The target is a DUF2958 domain-containing protein from Desulfovibrionaceae.

Target sequence: MTTKSKGLVPRMPRLYETEDTPADEKLIWAHFFFGDSHWYAAEFDGKDTFFGYAVLNGDMMNSEWGYFSLAELTELKVGPFVVCVEDGWRVREFKEVMSERHGGGWNG

Starting nanobody (VHH), numbered sequentially along the chain: EVQLVESGGGVVQPGGSLRLSCAASGFIFSSSAMYWYRQAAGIERELIAAIHDDGYIDFVDSVKGRFTISRDNSENTMYLQMNSLRAEDTGLYYCARIRIRDGGIPRTSDIEFSWGQGTLVTVSS

All structures here, and all verdicts on whether a mutation strengthened, weakened or maintained binding, were computed rather than measured.

## Round 1: Y35W and D58Q

The binder's Tyr35 in CDR1 and Asp58 in CDR2 both lay against target Phe81. With Y35W and D58Q, predicted binding was stronger, and this became the running best. Trp35 reached target Phe34 and Val78 as well as Phe81, while Gln58 stayed on Phe81. Nearby, binder His52 gained a hydrogen bond to the backbone of target Gly35. Broader hydrophobic coverage could have helped, as could removing a charge beside an aromatic ring.

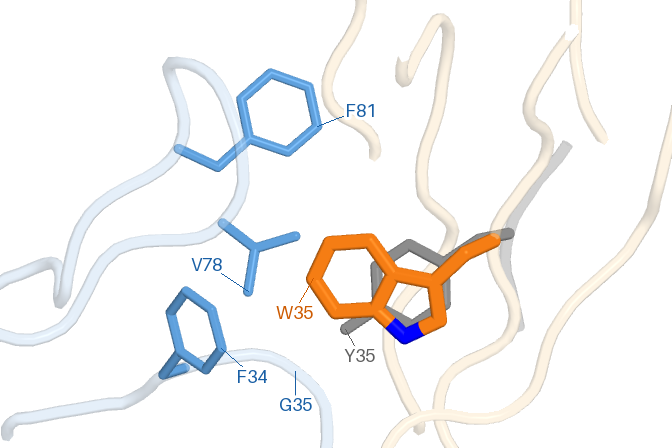
Y35W near target Phe34, Val78 and Phe81, with the old side chain gray, the new one orange and target residues blue. Throughout, dashed lines are the polar contacts of just the one model drawn; the text follows the consensus of the predictions, so the two can differ.

## Round 2: S31M

Ser31 in CDR1 only grazed target Asp36, Asn57 and Gly58. S31M was predicted to be harmless, and the running best stood. Methionine rested against target Gly58, but a loop glycine probably offers too little surface to reward a long hydrophobic side chain.

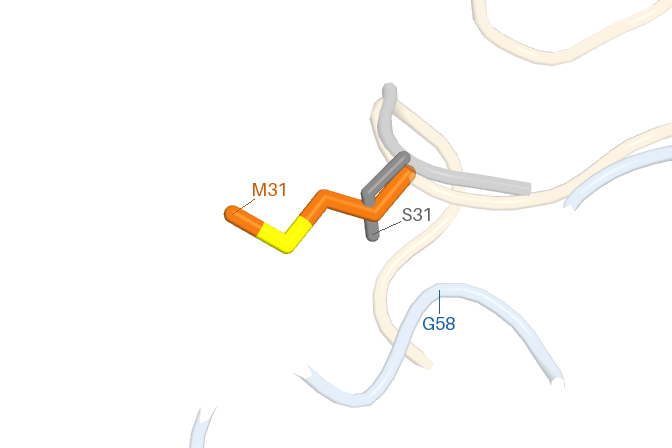
S31M beside target Gly58.

## Round 3: H52A, R107Y and T108N

His52 in CDR2 touched target Phe33 and hydrogen-bonded to Gly35. In CDR3, Arg107 brushed target Leu76, and Thr108 hydrogen-bonded to the target backbone at Glu75 and Lys77. The triple mutant ranked about level with the running best and was not kept. Ala52 still touched target Gly35 and Tyr107 skimmed Glu72, but those hydrogen bonds were gone. The contacts do not explain why this cost so little.

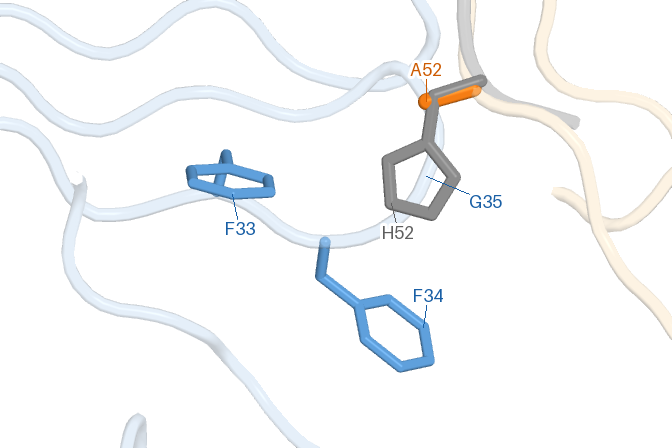
H52A with target Phe33, Phe34 and Gly35.

## Round 4: Q58L and I100N

Binder Gln58 sat on target Phe81, while Ile100 in CDR3 leaned on target Trp39 and made a backbone hydrogen bond to Asn57. Mutating both left the design far less likely to bind, by the model, and it could not be placed reliably on the target. A polar asparagine would plausibly be a poor partner for the tryptophan, though Q58L may share the blame.

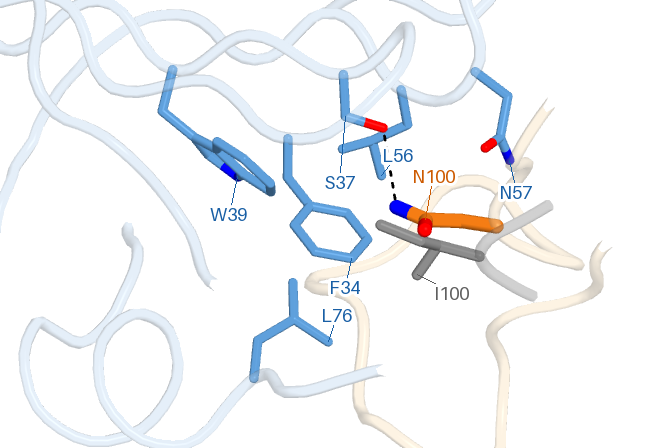
I100N among target residues including Phe34, Trp39 and Asn57.

## Round 5: S32G, Y56F and P106L

Ser32 in CDR1 grazed target Asp36, Tyr56 in CDR2 lay on target Phe33, and Pro106 in CDR3 nestled among target Trp39, Glu72, Leu73 and Leu76. The variant was inferior by the score. Gly32 and Phe56 kept the old contacts, whereas Leu106 lost target Leu76. Adding a glycine and removing a proline may have loosened the loops, but no single cause was isolated.

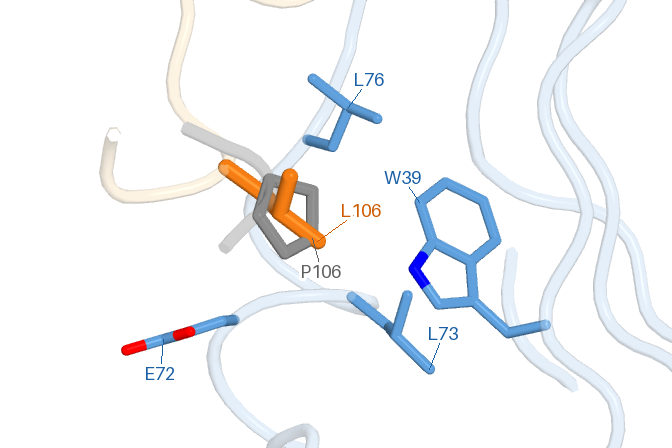
P106L with target Trp39, Glu72, Leu73 and Leu76.

## Round 6: W35Y, I98L and F113H

Binder Trp35 spanned target Phe34, Val78 and Phe81. In CDR3, Ile98 touched target Val78, and Phe113 had no lasting contact. Together the mutations ranked higher, and all three were carried forward.

The restored Tyr35 only brushed target Phe34 and Gly35, Leu98 stayed on Val78, and His113 found no steady partner. Leucine may fit the valine better, but the contacts give no clear reason for the gain. The tryptophan's wide reach was evidently dispensable in this combination.

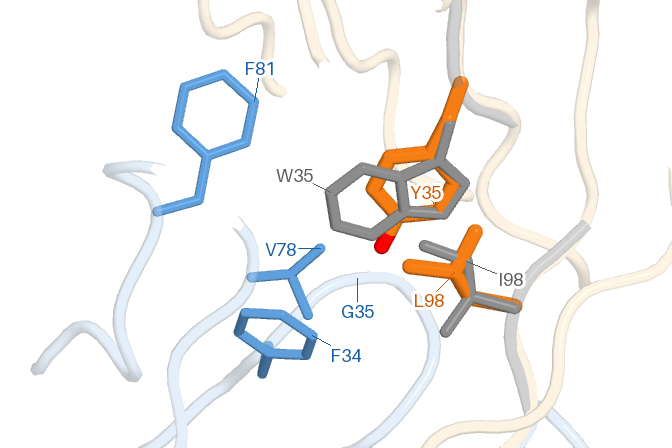
W35Y and I98L with target Phe34, Gly35, Val78 and Phe81.

## Round 7: H52L, I105T and P106M

Binder His52 met target Phe33 and Gly35. Ile105 and Pro106 in CDR3 shared Glu72 on a target helix, with the proline also touching Trp39 and Leu73. Predicted binding was weaker after the three mutations. Leu52 retained only target Gly35, without the hydrogen bond, Thr105 lost steady contact, and Met106 held only Glu72. Thinner packing in two binder loops at once was a likely cause.

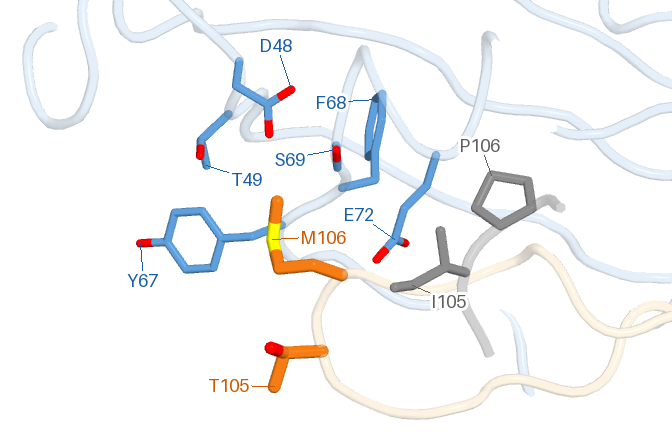
P106M and I105T near target Tyr67, Phe68 and Glu72, with the old binder laid onto the new pose.

## Round 8: D53S

Asp53 in CDR2 rested against target Asp36 and hydrogen-bonded to His38 on a target strand. On its own, D53S was predicted to be very harmful. Serine lost the His38 bond and hardly reached Asp36, and neighbouring binder His52 lost its bond to target Gly35. The carboxylate probably anchors this part of CDR2 in a way that a short, neutral hydroxyl cannot.

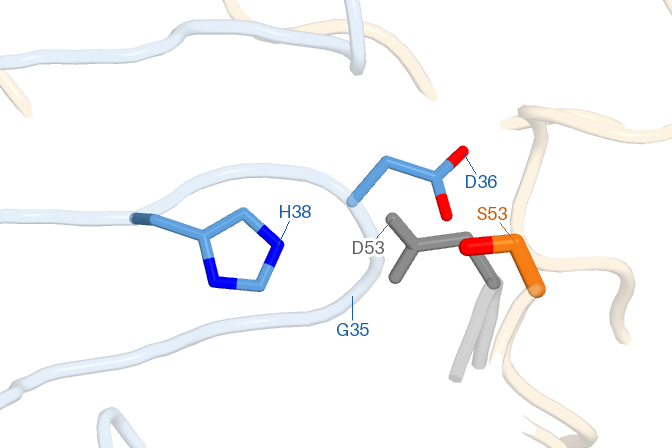
D53S with target Gly35, Asp36 and His38.

## Round 9: H52N, L98Y and I105T

Binder His52 contacted target Phe33 and Gly35, Leu98 sat on target Val78, and Ile105 on target Glu72. The combination made little difference to the ranking and was not adopted. Asn52 gave up Phe33 but preserved the bond to Gly35, as an amide often can in place of histidine. Tyr98 added target Phe34 and Thr105 stayed on Glu72, so gains and losses may have balanced.

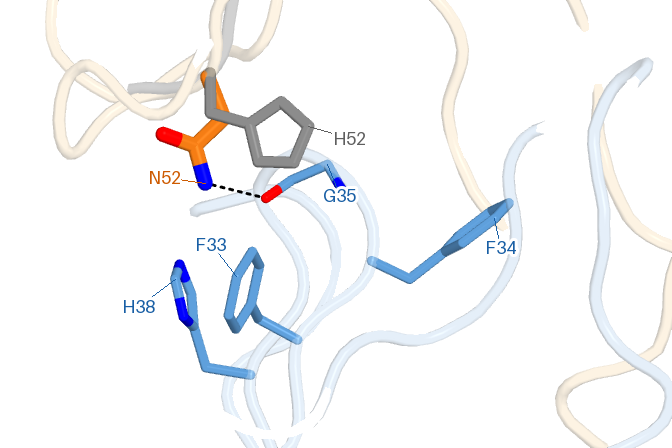
H52N with target Phe33, Phe34, Gly35 and His38.

## Round 10: D53S, R97K and R107Q

Binder Asp53 held its bond to target His38. In CDR3, Arg97 lightly touched target Asn57, and Arg107 skimmed target Glu72, Glu75 and Leu76. This variant ranked far lower. Lys97 formed a salt bridge with target Asp36 and Gln107 settled against Glu72, but Ser53 had no steady contact. Given round 8, D53S was the likeliest cause, and the new contacts did not make up for it.

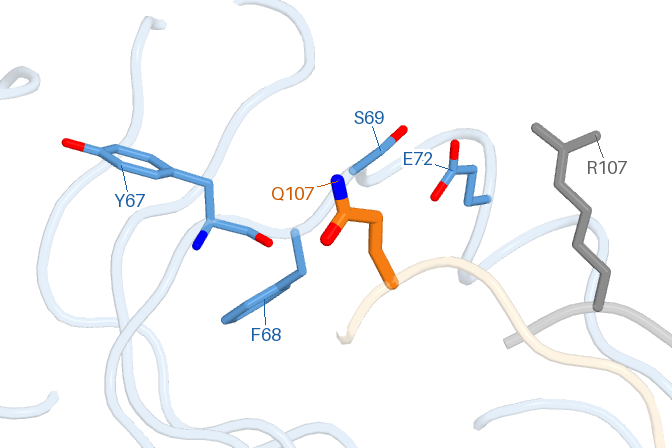
R107Q near target Tyr67, Ser69 and Glu72, with the old binder laid onto the new pose.

## Round 11: S31A, R97Y and L98W

Binder Ser31 made glancing contact with target Asp36 and Gly58, as Arg97 did with target Asn57, while Leu98 lay against target Val78. By the model, the mutant was much less likely to bind. Ala31 and Tyr97 stayed marginal, Trp98 touched target Phe34 and Val78, and binder Pro106 lost target Glu72. Tyrosine had been tolerated at 98 in round 9, so the larger indole, or two adjacent aromatics, may have distorted CDR3.

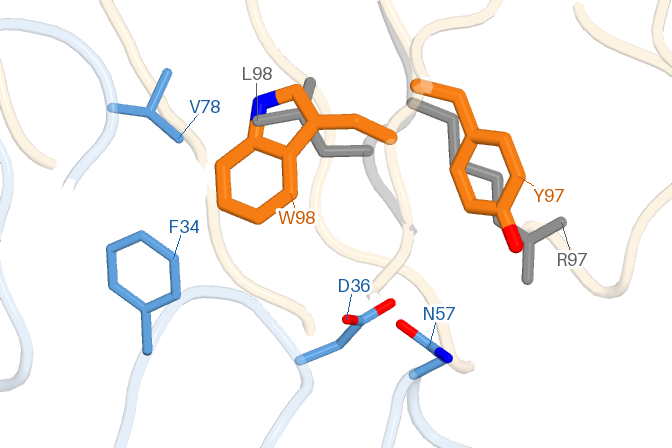
L98W and R97Y with target Phe34, Asp36, Asn57 and Val78.

## Round 12: A50I

Ala50 in CDR2 touched only target Phe81. A50I was superior by the score and joined the running best. Isoleucine bridged target Phe34 and Phe81, binder His52 also reached Phe34, and binder Asp53 gained a backbone-to-backbone hydrogen bond with target Gly35. The larger aliphatic side chain probably filled space between the two rings and seated CDR2 more snugly.

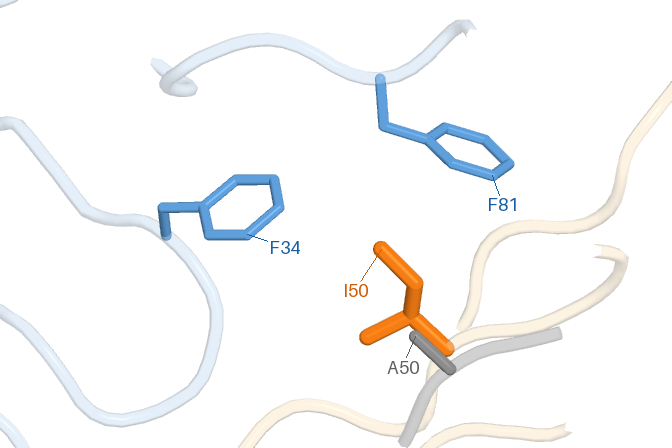
A50I with target Phe34 and Phe81.

## Round 13: R97Q

Binder Arg97 still only brushed target Asn57. Predicted binding was essentially unchanged by R97Q, so arginine stayed. Gln97 had no lasting target contact, suggesting that the interface needs little from a positive charge here.

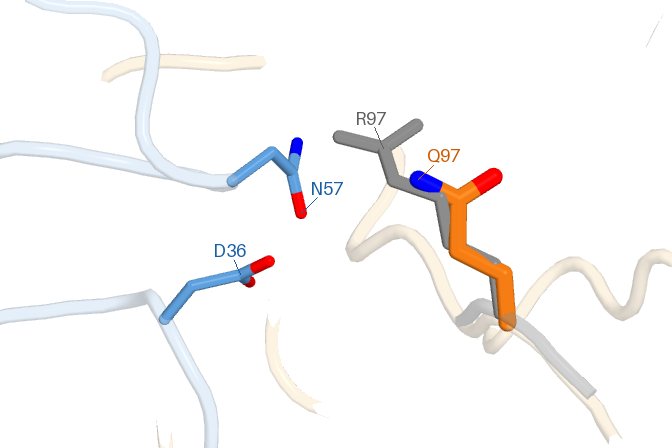
R97Q near target Asp36 and Asn57.

## Round 14: I50Y, Q58V and P106W

Binder Ile50 touched target Phe34 and shared Phe81 with Gln58. Binder Pro106 lay against target Glu72 and Leu76, with a backbone hydrogen bond to the latter. The three mutations together were predicted to be severely harmful. Tyr50 and Val58 held only target Phe81, Trp106 moved to target Tyr67, and CDR2 lost its bonds to Gly35. Bulky rings may have displaced the loops, although the valine cannot be cleared.

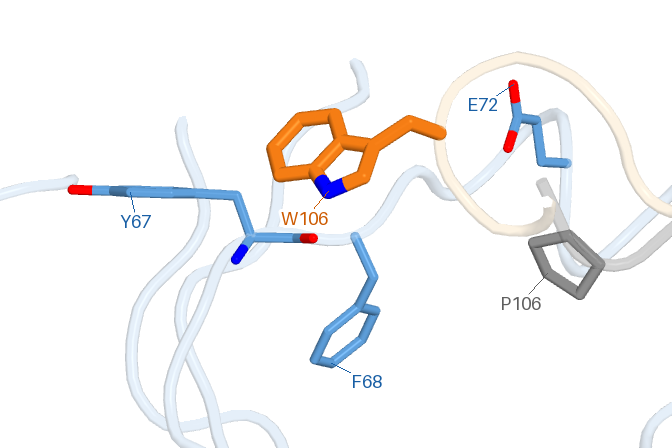
P106W near target Tyr67, Phe68 and Glu72, with the old binder laid onto the new pose.

## Round 15: S31R, F59Y and R99E

Binder Ser31 grazed target Asp36 and Gly58, Phe59 in CDR2 grazed target Phe81, and Arg99 in CDR3 rested on target Asn57. The result ranked alongside the running best without replacing it. Arg31 and Tyr59 remained peripheral, and Glu99 kept the Asn57 contact, which therefore seems not to depend on the sign of the charge.

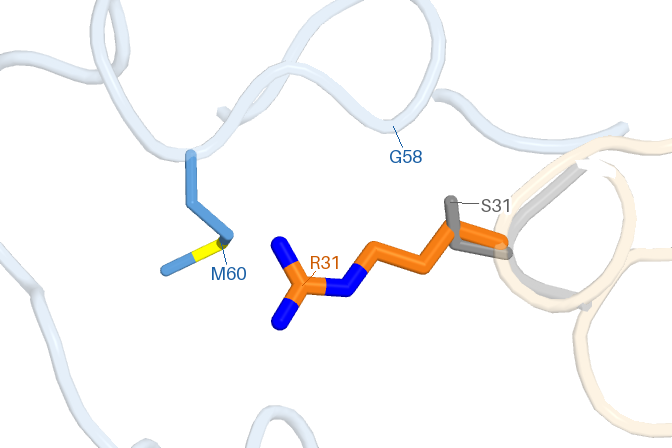
S31R near target Gly58 and Met60.

## Round 16: D53Y, Q58I and P106K

Binder Asp53 engaged target Gly35, Asp36 and His38, Gln58 met target Phe81, and Pro106 met target Glu72 and Leu76. Replacing all three made predicted binding far weaker. No trustworthy arrangement of the complex emerged, so there were no new contacts to read. Loss of the aspartate was the leading suspect, given what D53S did alone.

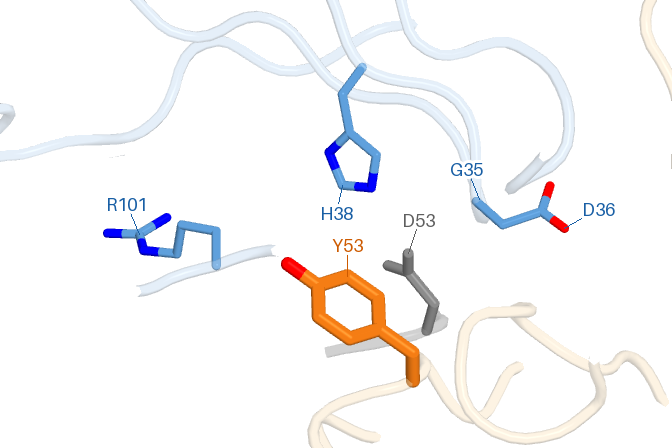
D53Y with target residues including Gly35, Asp36 and His38.

## Round 17: P106E

Binder Pro106, lying on target Glu72 and bonded through its backbone to Leu76, was now mutated alone. P106E was predicted to be harmless, though it was not retained. Glutamate only skimmed target Glu72, while binder Arg107 gained a backbone hydrogen bond to that residue, perhaps in compensation. Simply losing the proline was thus unlikely to explain the earlier declines.

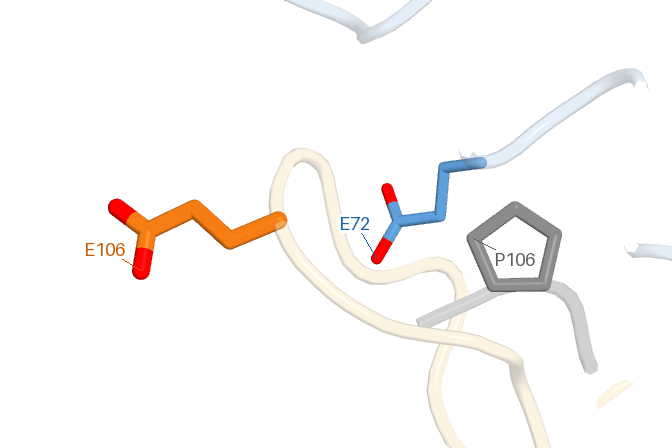
P106E near target Glu72, with the old binder laid onto the new pose.

## Round 18: I50Q and H52F

Binder Ile50 bridged target Phe34 and Phe81, and His52 ran along target Phe33, Phe34 and Gly35. The double mutant was far inferior by the score. Both positions lost Phe34, and CDR2 lost its hydrogen bonds to Gly35. Glutamine is probably too polar for the aromatic patch, and a phenylalanine side chain cannot replace histidine's hydrogen bond, so either could have contributed.

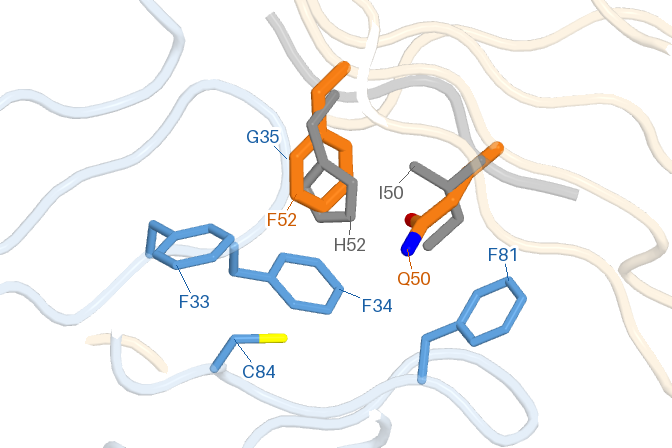
H52F and I50Q with target Phe33, Phe34, Gly35 and Phe81.

## Round 19: S32K and Y56Q

Binder Ser32 lightly touched target Asp36, and Tyr56 lay against target Phe33. This pair of mutations ranked lower. Lys32 reached target Asn57 and binder Arg97 formed a salt bridge with Asp36, but Gln56 hardly met Phe33, and binder Asp53 lost its backbone bond to target Gly35. Lost aromatic packing may have mattered, or position 32 may prefer serine, since both sites also changed together in round 5.

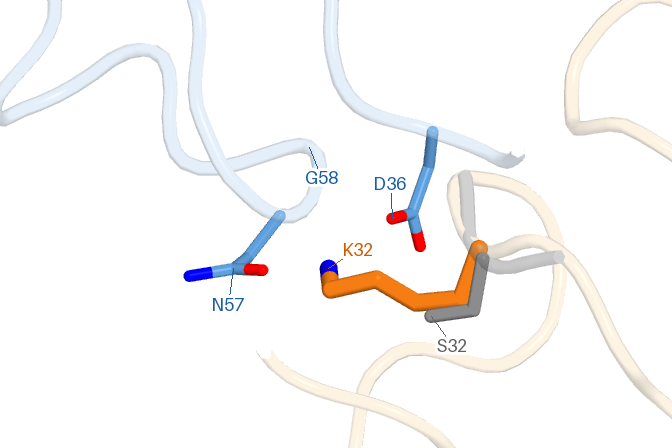
S32K near target Asp36, Asn57 and Gly58.

## The overall best

The running best from round 12 finished on top and ranked far higher than the start, from which it differed by A50I, D58Q, I98L and F113H. Its interface was predicted with confidence.

Final sequence: EVQLVESGGGVVQPGGSLRLSCAASGFIFSSSAMYWYRQAAGIERELIAIIHDDGYIQFVDSVKGRFTISRDNSENTMYLQMNSLRAEDTGLYYCARLRIRDGGIPRTSDIEHSWGQGTLVTVSS

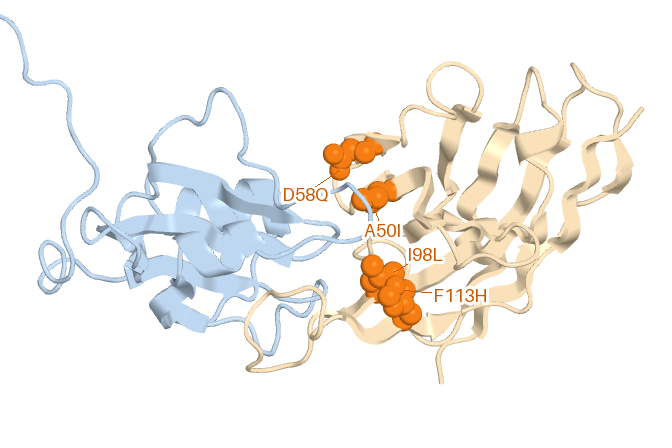
The whole final complex, with the target pale blue, the binder pale orange and side chains that differ from the start as orange spheres.

## What this target wants

The predictions favor a close-fitting CDR2, with the clearest evidence at two binder positions: aspartate at 53 to hydrogen-bond with target His38, and a medium-sized aliphatic residue, isoleucine, at 50 to cover target Phe34 and Phe81. The best design supported these with His52 on the target's Gly35 backbone, Tyr56 on target Phe33 and a neutral Gln58 on target Phe81. Those three were only tested in combinations, where alanine and asparagine were also tolerated at 52.

In CDR3, the favored design placed hydrophobic Leu98 and Ile111 on target Val78, and Ile100 on target Trp39. Binder positions 31, 59 and 99 were forgiving of the changes tried, as were 97 for glutamine and 106 for glutamate.

Above all, the predictions argue against replacing binder Asp53. With less certainty, because the mutations came in groups, they disfavor polar amides at 50 or 100, tyrosine at 50, tryptophan at 98 or 106, and leucine or phenylalanine at 52. An added contact was no guarantee of better predicted binding: every variant that gained a salt bridge to target Asp36 still ranked lower.